Nanobody recognition of a DUF2283 domain-containing protein from Gemmatimonadota

The surface that the nanobody covers on this Gemmatimonadota DUF2283 domain-containing protein combines a proline-rich loop, a strand bearing an exposed phenylalanine, and a helical stretch of alanines and acidic residues. All structures and binding effects described here are computed estimates that only experiments could confirm.

Target sequence: MPKDRAIFQDEQERSWLVEIQYGHPSPTELGIYAARFQCPEDPAEPVRVGFIQIDAIEQDDEEALRDALAESDPASAIG

Starting nanobody sequence: EVQLLESGGGEVQPGGSLRLSCAASGFTEITIMESWYRQAPGKQREWVSVIGGSGSTEYAESVKGRFTISRDNAKNTLYLQMSSLRAEDTAVYYCAKVVLRGTKSARRYWGQGTLVTVKP

Predicted complex (target, then binder):
């Protein structure tokens, strides 16, 4: 099974969990998938949805994960 | 600077048809996926249909067989052909465009929406 989740730190050293969201439309021919981001250390931080290349998860590419987080939207705006 | 403009919404009888359009402008990044969403009053926005960069399409089960997504690259316009419309299809319809950001991520942009009302 390919790795489909990772833990990384944002620029404020808060931990985020990123997980691939199966069953959501994704541009998978580029290896890019819809992903869900959660910050358990800050309960006021909303769950976010965005997109990330699966290789970034597999390689724990923290810069790419931070960039994807920065481009994400709050999940409450999407459903 | 970037803009997505939906049009084609309106009132229609049950069983009727409408075609929605979404004109894109100002985008310089590579488009990798385009989609339609809808939001009924008091409900969360839900995914309706998607077309990928390769032209592959997918549909939510509730609209499969009744709705068709397409695009005209020359006009930079996304379409949703809706037929056999039902009261439950009443919603504000939004187009969305996903563009490549760097090499490993993407960003989604939203239009402002167009209202479709299927009369009871």
């Amino acid at each position: 099974m390919p790795k489909d989740r990772a833990i990384f730190q944002d620029e404020q050293e808060r931990s985020w969990l990123v997980e691939i969201q199966y069953g959501h439309p994704s541009p998978t021919e580029l290896g890019i998938y819809a992903a869900r981001f959660q910050c358990p250390e800050d309960p006021a931080e909303p769950v976010r949805v965005g997109f990330i290349q699966i290789d970034a998860i597999e390689q724990d590419d923290e810069e790419a994960l931070r960039d994807a987080l920065a481009e994400s939207d709050p999940a409450s705006a999407i459903g | 600077e970037v803009q997505l403009l939906e049009s084609g919404g309106g009132e229609v009888q049950p069983g009727g048809s409408l075609r929605l359009s979404c004109a894109a402008s100002g985008f310089t990044e590579i488009t990798i996926m385009e989609s339609w969403y809808r939001q009924a009053p008091g409900k969360q926005r839900e995914w309706v249909s998607v077309i990928g960069g390769s032209g592959s399409t997918e549909y939510a089960e509730s609209v499969k067989g009744r709705f068709t997504i397409s695009r005209d690259n020359a006009k930079n316009t996304l379409y949703l052909q809706m037929s056999s419309l039902r009261a439950e299809d009443t919603a504000v319809y939004y187009c969305a465009k996903v563009v490549l950001r760097g090499t490993k991520s993407a960003r989604r942009y939203w239009g402002q929406g167009t209202l479709v009302t299927v009369k009871p």

Residues are numbered sequentially along each chain, without an antibody numbering scheme. At the start, the binder's Met33, Trp47 and Val50 meet target Pro25, while its Met33, Val98, Ala106 and Arg108 surround target Phe51. In CDR3, Lys104 forms a salt bridge with target Asp61, and Arg101 and Arg107 pair with target Glu71. Each candidate is built on the running best and compared with it.

1. In I32L + R101Q + T103Q, the outgoing CDR1 isoleucine rests on target Pro27 and Leu30, the arginine pairs with Glu71, and the CDR3 threonine grazes Gln53. Affinity is expected to stay about the same, and the starting design remains the running best. Leu32 keeps only the proline contact, and Gln101 touches target Glu71 without a salt bridge, which suggests that this charge pair is dispensable here.

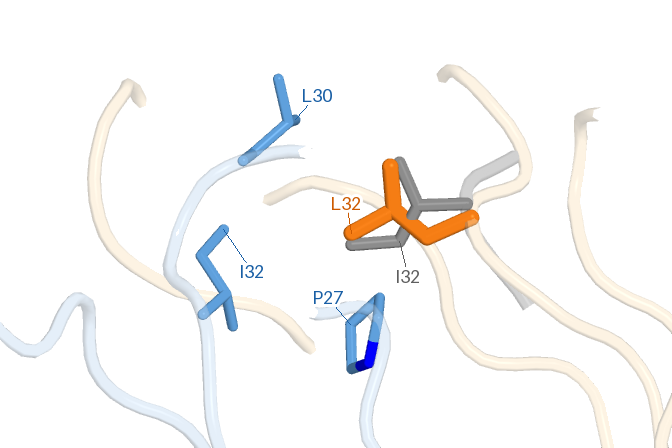
I32L beside target Pro27, Leu30 and Ile32, with the old side chain gray, the new one orange and target residues blue. Only one of the repeated predictions is pictured each time, with dashes for its possible hydrogen bonds; the description keeps to bonds found in a majority of the models.

2. S105E + R108L alters CDR3 where serine lies against target Ala68 and arginine against Phe51. The pair is expected to reduce affinity greatly. No reliable binding geometry emerges, although repulsion between the new glutamate and the target's acidic helix is a plausible cause.

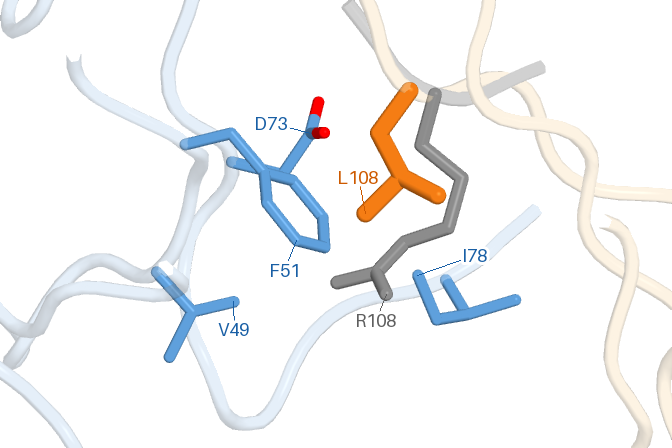
R108L with target Val49, Phe51, Asp73 and Ile78.

3. I32L + G52Y + T103P replaces the isoleucine on target Pro27 and Leu30, a CDR2 glycine with no stable contact, and the threonine near target Gln53. This candidate is expected to enhance affinity and becomes the running best. Leu32 and Tyr52 both lie against target Pro27, while Pro103 remains peripheral. Aromatic rings pack well on proline, and a proline in CDR3 may stiffen the loop, but neither effect is isolated.

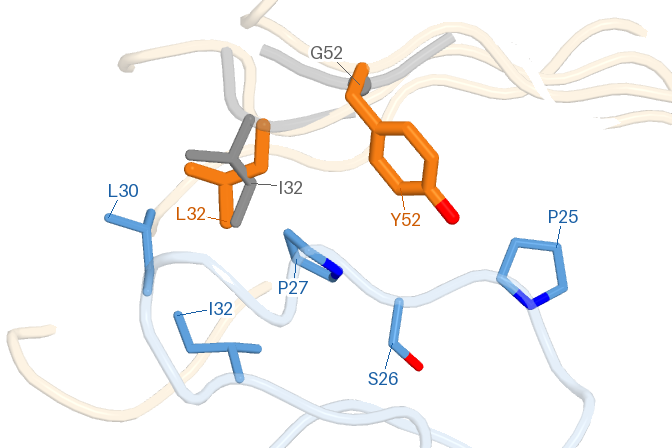
I32L and G52Y near target Pro25, Ser26, Pro27 and Leu30.

4. Y52W + L100I + R107F exchanges the tyrosine on target Pro27, a CDR3 leucine that brushes target Ile32, and an arginine that now hydrogen-bonds to the Glu71 backbone and pairs with Asp73. A large reduction in affinity is expected. The binder cannot be placed with confidence; phenylalanine's inability to make the arginine's polar contacts may contribute.

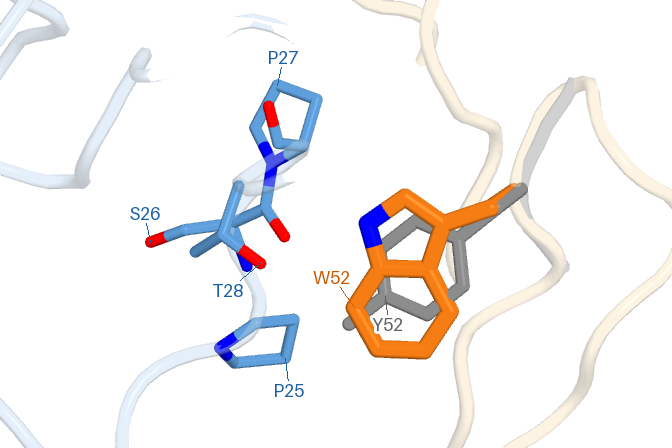
Y52W laid onto the earlier design's pose, with target Pro25 through Thr28.

5. L100F + R107K + R108Y acts on CDR3 residues that respectively skim target Ile32, engage Glu71 and Asp73, and cover Phe51. These replacements are expected to reduce affinity sharply, and the new contacts are uncertain. Lysine preserves the charge at binder position 107, so that charge alone appears insufficient to sustain this combination.

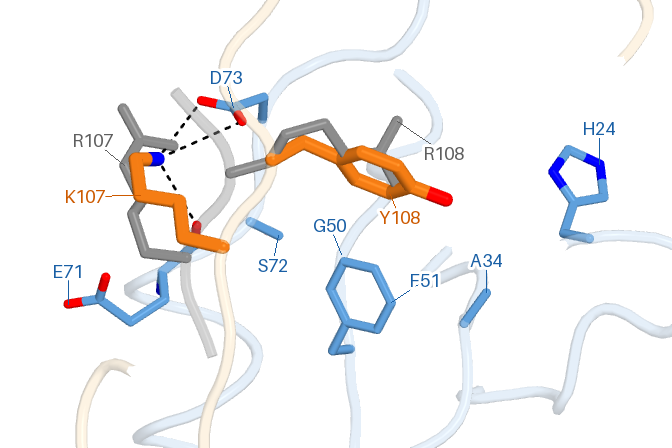
R108Y and R107K near target Phe51, Glu71 and Asp73.

6. In M33F + K104Y + R108Q, the original methionine spans target Pro25, Ser26, Pro27 and Phe51, the lysine meets Gln53, Ala64 and Asp61, and the arginine lies on Phe51. The expected result is much lower affinity. Phe33 loses target Pro25 and Ser26, Tyr104 keeps the backbone hydrogen bond to Gln53 but lacks the Asp61 salt bridge, and Gln108 still touches Phe51. A rigid ring may follow the target loop less well than flexible methionine, although two positive charges also disappear.

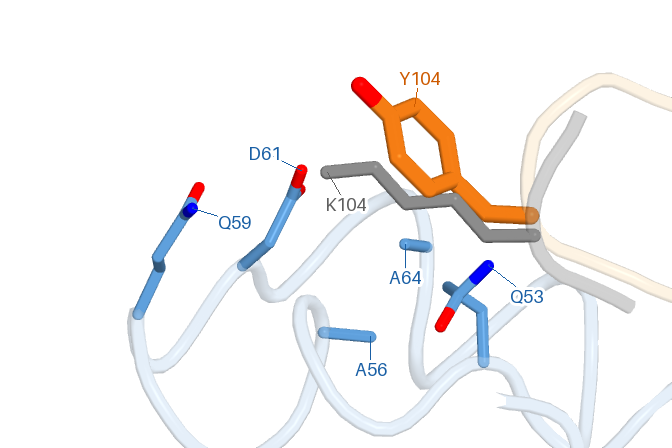
K104Y among target Gln53, Ala56, Asp61 and Ala64.

7. L32Y + R101E + S105G changes the binder's contacts with target Pro27, Glu71 and Ala68, respectively. It is expected to reduce affinity substantially. The model offers no dependable arrangement of the complex, but reversing a charge beside target Glu71 probably turns attraction into repulsion.

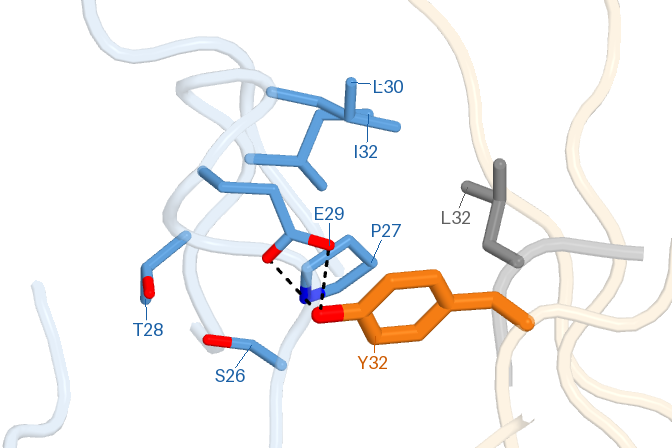
L32Y beside target Pro27, Glu29 and Leu30.

8. V98F + A106E + R107K replaces two small side chains against target Phe51 and the arginine at Glu71 and Asp73. Affinity is expected to fall steeply. With the binding mode unresolved, crowding and an unfavorable charge beside the target's aromatic ring are only possible explanations.

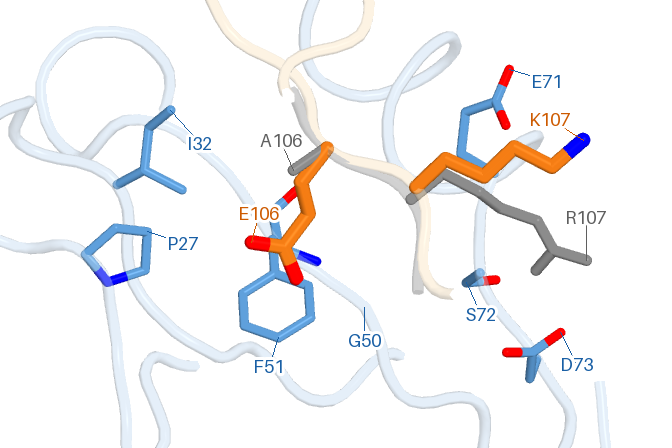
A106E and R107K laid onto the earlier design's pose, near target Phe51, Glu71 and Asp73.

9. M33F + S54H + L100Y involves the methionine bridging the target's proline loop and Phe51, a CDR2 serine at the edge of Glu29, and the leucine near target Ile32. The combination is expected to reduce affinity greatly and yields no trustworthy placement. It shares M33F with candidate 6, which casts suspicion on that replacement without isolating it.

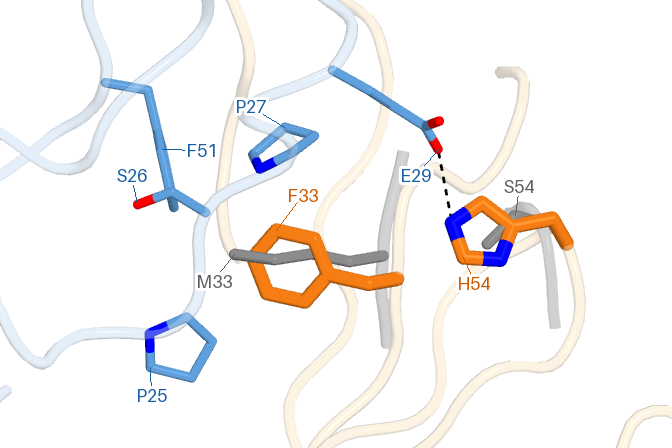
M33F and S54H with target Pro25, Pro27, Glu29 and Phe51.

10. R101Y + S105K + R107K reworks the CDR3 residues facing target Ala68, Glu71 and Asp73. It is expected to reduce affinity. Tyr101 touches target Glu71, Lys105 and Lys107 form salt bridges with Asp67 and Glu71, and Ala106 reaches target Ile32. However, binder Tyr52 leaves Pro27, and Lys104 loses its backbone hydrogen bond to Gln53 and its salt bridge to Asp61. The new charge pairs may come at the cost of displacing the loop.

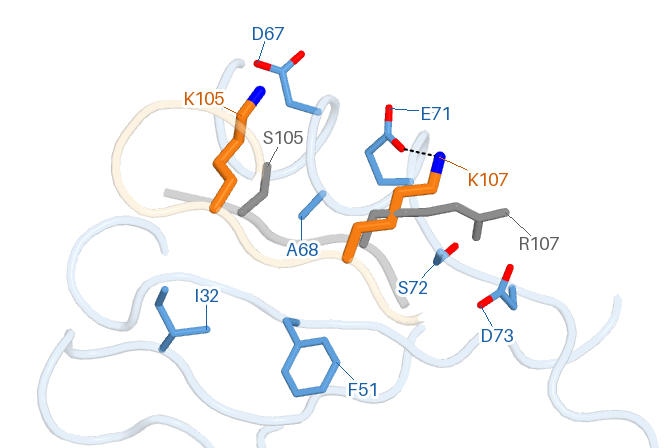
R107K and S105K facing target Asp67, Ala68, Glu71 and Asp73.

11. K104Y + S105V replaces the lysine at target Gln53, Ala64 and Asp61 and the serine on Ala68. Little change in affinity is expected, so neither replacement is carried forward. Tyr104 keeps the backbone hydrogen bond and trades the salt bridge for contact with target Ala56, while Val105 spreads across Asp67, Ala68 and Glu71. Added packing may offset the lost charge pair.

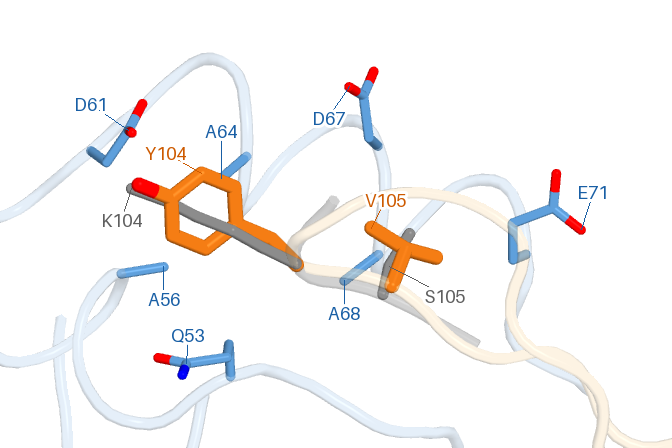
K104Y and S105V with target Gln53, Ala56, Asp61, Asp67 and Ala68.

12. K104E + S105F + R108V alters the residues that pair with target Asp61, rest on Ala68 and cover Phe51. This candidate is expected to reduce affinity severely. Its contacts cannot be assigned reliably, but a markedly less positive CDR3 probably suits the acidic surface poorly, and phenylalanine may be too bulky against the helix.

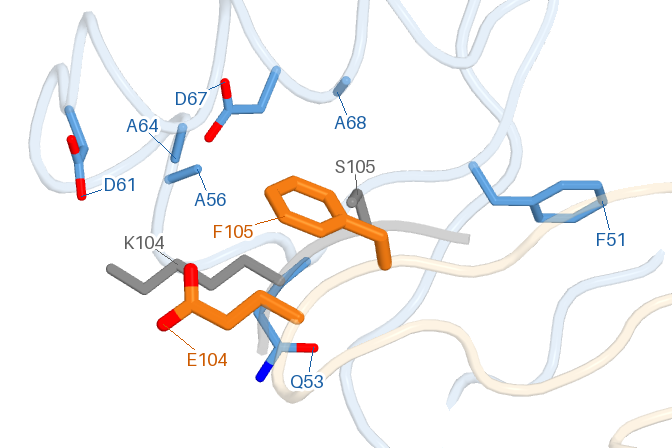
K104E and S105F near target Gln53, Asp61, Ala64 and Ala68.

13. In S54R + R101G, the outgoing serine scarcely reaches target Glu29, whereas the arginine forms a salt bridge with Glu71. The pair is expected to enhance affinity and enters the running best. Arg54 and Gly101 only graze those partners, and binder Tyr52 loses its packing against Pro27, but target Glu71 gains hydrogen bonds from Ser105 and the Gly102 backbone. Glycine may let CDR3 settle against the helix, while Arg54 may add longer-range attraction.

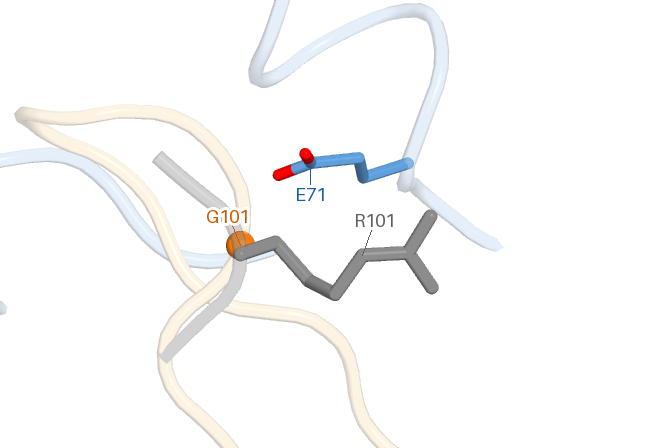
R101G beside target Glu71.

14. R54K + V98L + R107N exchanges residues lying loosely near target Glu29, against Phe51 and against Glu71, respectively. The expected reduction in affinity is large, and no well-defined complex is obtained. Leucine may crowd the target phenylalanine, and the short, neutral asparagine may complement the acidic patch poorly.

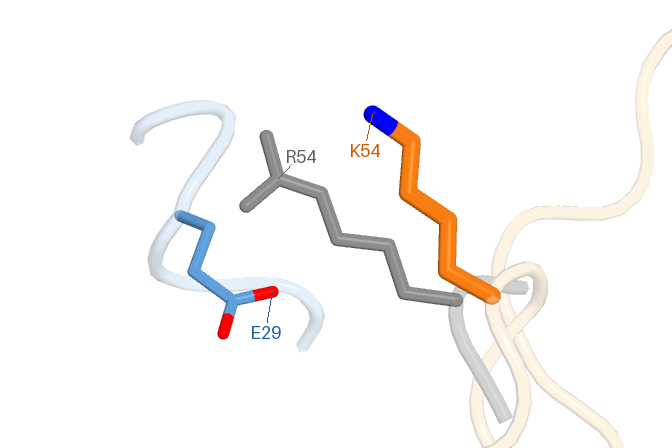
R54K laid onto the earlier design's pose, beside target Glu29.

15. Y52D + G101L + G102H replaces a tyrosine skimming target Pro25 and Ser26 and two glycines at Glu71, the second hydrogen-bonded through its backbone. Together they are expected to reduce affinity greatly. Leu101 touches target Glu71, His102 reaches Ala64, and Arg107 gains a salt bridge to Glu71, but binder Leu32 leaves Leu30 and Ser105 loses its hydrogen bond. Asp52 also sits close to target Glu29, where repulsion probably adds to the cost.

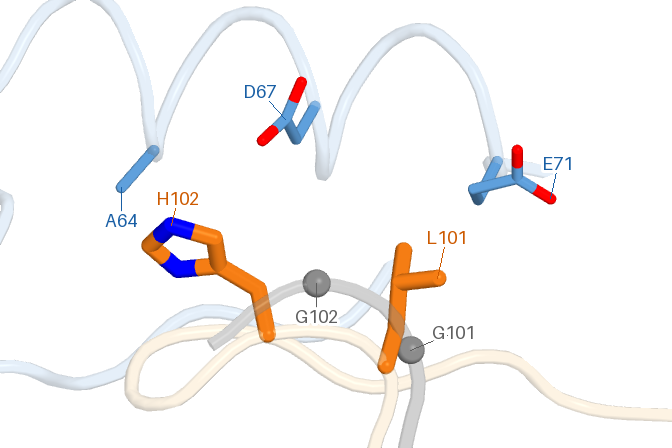
G102H and G101L with target Ala64, Asp67 and Glu71.

16. G101R + G102T + S105V changes the same glycines and the serine that touches target Ala68 and hydrogen-bonds to Glu71. This set is expected to enhance affinity, and all three replacements are carried forward. Thr102 makes no lasting contact, but Val105 lies across target Asp67, Ala68 and Glu71. Arg101 and Arg107 both pair with Glu71, and Arg108 with Asp73. Packing and charge pairing together seem to outweigh the lost hydrogen bonds.

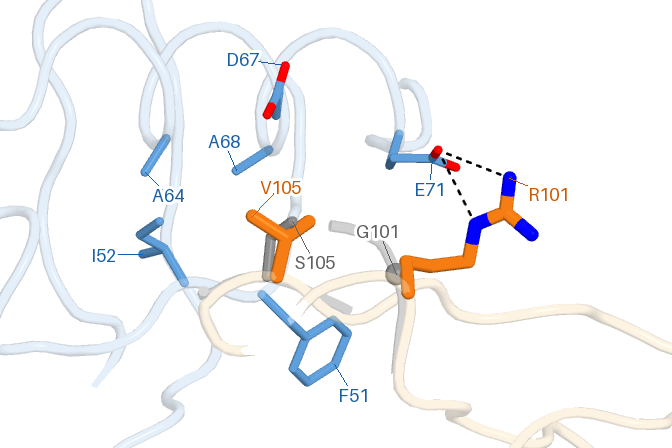
S105V and G101R with target Asp67, Ala68 and Glu71.

17. In Y52F + R54K + R108H, the old tyrosine lightly touches the target's proline loop, Arg54 now pairs with target Glu29, and Arg108 engages Phe51 and Asp73. Reduced affinity is expected. Phe52 rests on target Ser26 and Pro27, Lys54 keeps the salt bridge, and framework Tyr37 gains a hydrogen bond to target His24. His108 retains the Phe51 contact but loses the Asp73 salt bridge, the most likely cost.

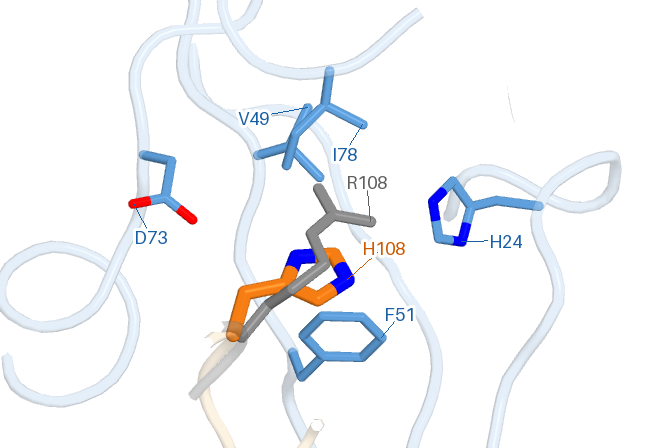
R108H near target His24, Phe51 and Asp73.

18. L100V + R107Y + R108N replaces the leucine bordering target Ile32 and the arginines paired with Glu71 and Asp73. It is expected to reduce affinity sharply. Val100 has no steady partner, while Tyr107 and Asn108 still touch target Glu71 and Phe51, and binder Tyr37 hydrogen-bonds to His24. Both salt bridges are gone, suggesting that neutral contacts cannot substitute for them.

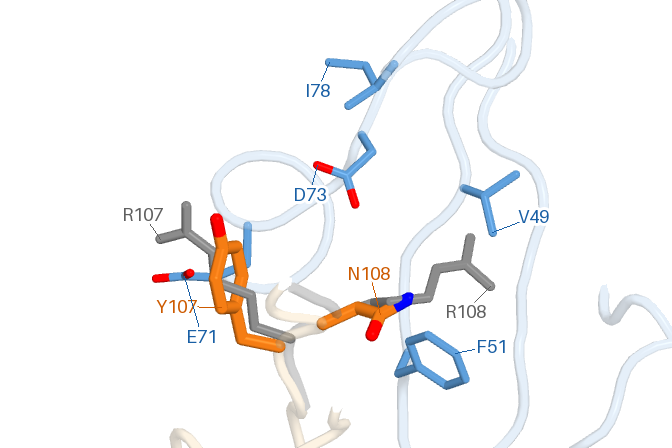
R108N and R107Y with target Phe51, Glu71 and Asp73.

The best design overall is candidate 16, which differs from the start by I32L + G52Y + S54R + G102T + T103P + S105V, with Arg101 restored. Its interface is modelled with confidence, and the accumulated replacements are expected to enhance affinity greatly.

Final nanobody sequence: EVQLLESGGGEVQPGGSLRLSCAASGFTEITLMESWYRQAPGKQREWVSVIYGRGSTEYAESVKGRFTISRDNAKNTLYLQMSSLRAEDTAVYYCAKVVLRTPKVARRYWGQGTLVTVKP

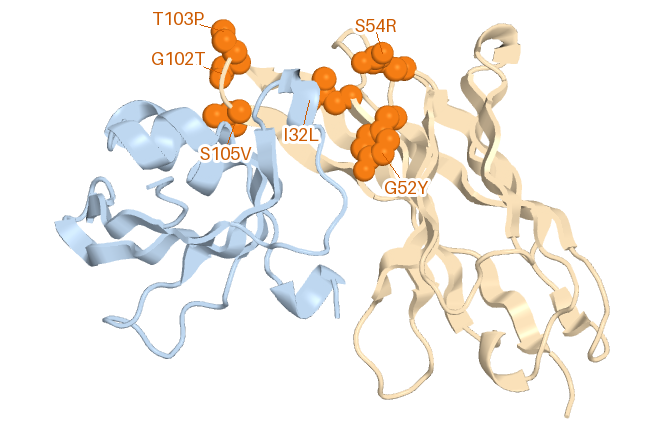
The whole final complex, with the target pale blue, the binder pale orange and side chains that differ from the start as orange spheres.

The predictions favor a binder that surrounds target Phe51 with compact or flexible nonpolar side chains and meets the neighboring acids with positive charge. Binder Met33, Val98 and Ala106 form that center, and the backbones of Lys104 and Ala106 hydrogen-bond to the target strand at Gln53 and Phe51. Binder Leu32, Trp47 and Val50 cover the proline-rich loop, while framework Arg45 and Trp110 rest on target Ile78.

Arginine is favored at binder positions 107 and 108, facing target Glu71 and Asp73: every candidate that replaces either has lower predicted affinity, though always alongside other changes. Arg54, Arg101 and Lys104 add further charge pairs, but position 101 also accommodates glutamine or glycine, and 104 tyrosine, in suitable combinations. Against the helix, position 105 does best with valine or serine. With the same caution about combined replacements, the predictions disfavor acidic residues at binder positions 52, 101 and 104 to 106, and bulkier side chains at 33 and 98.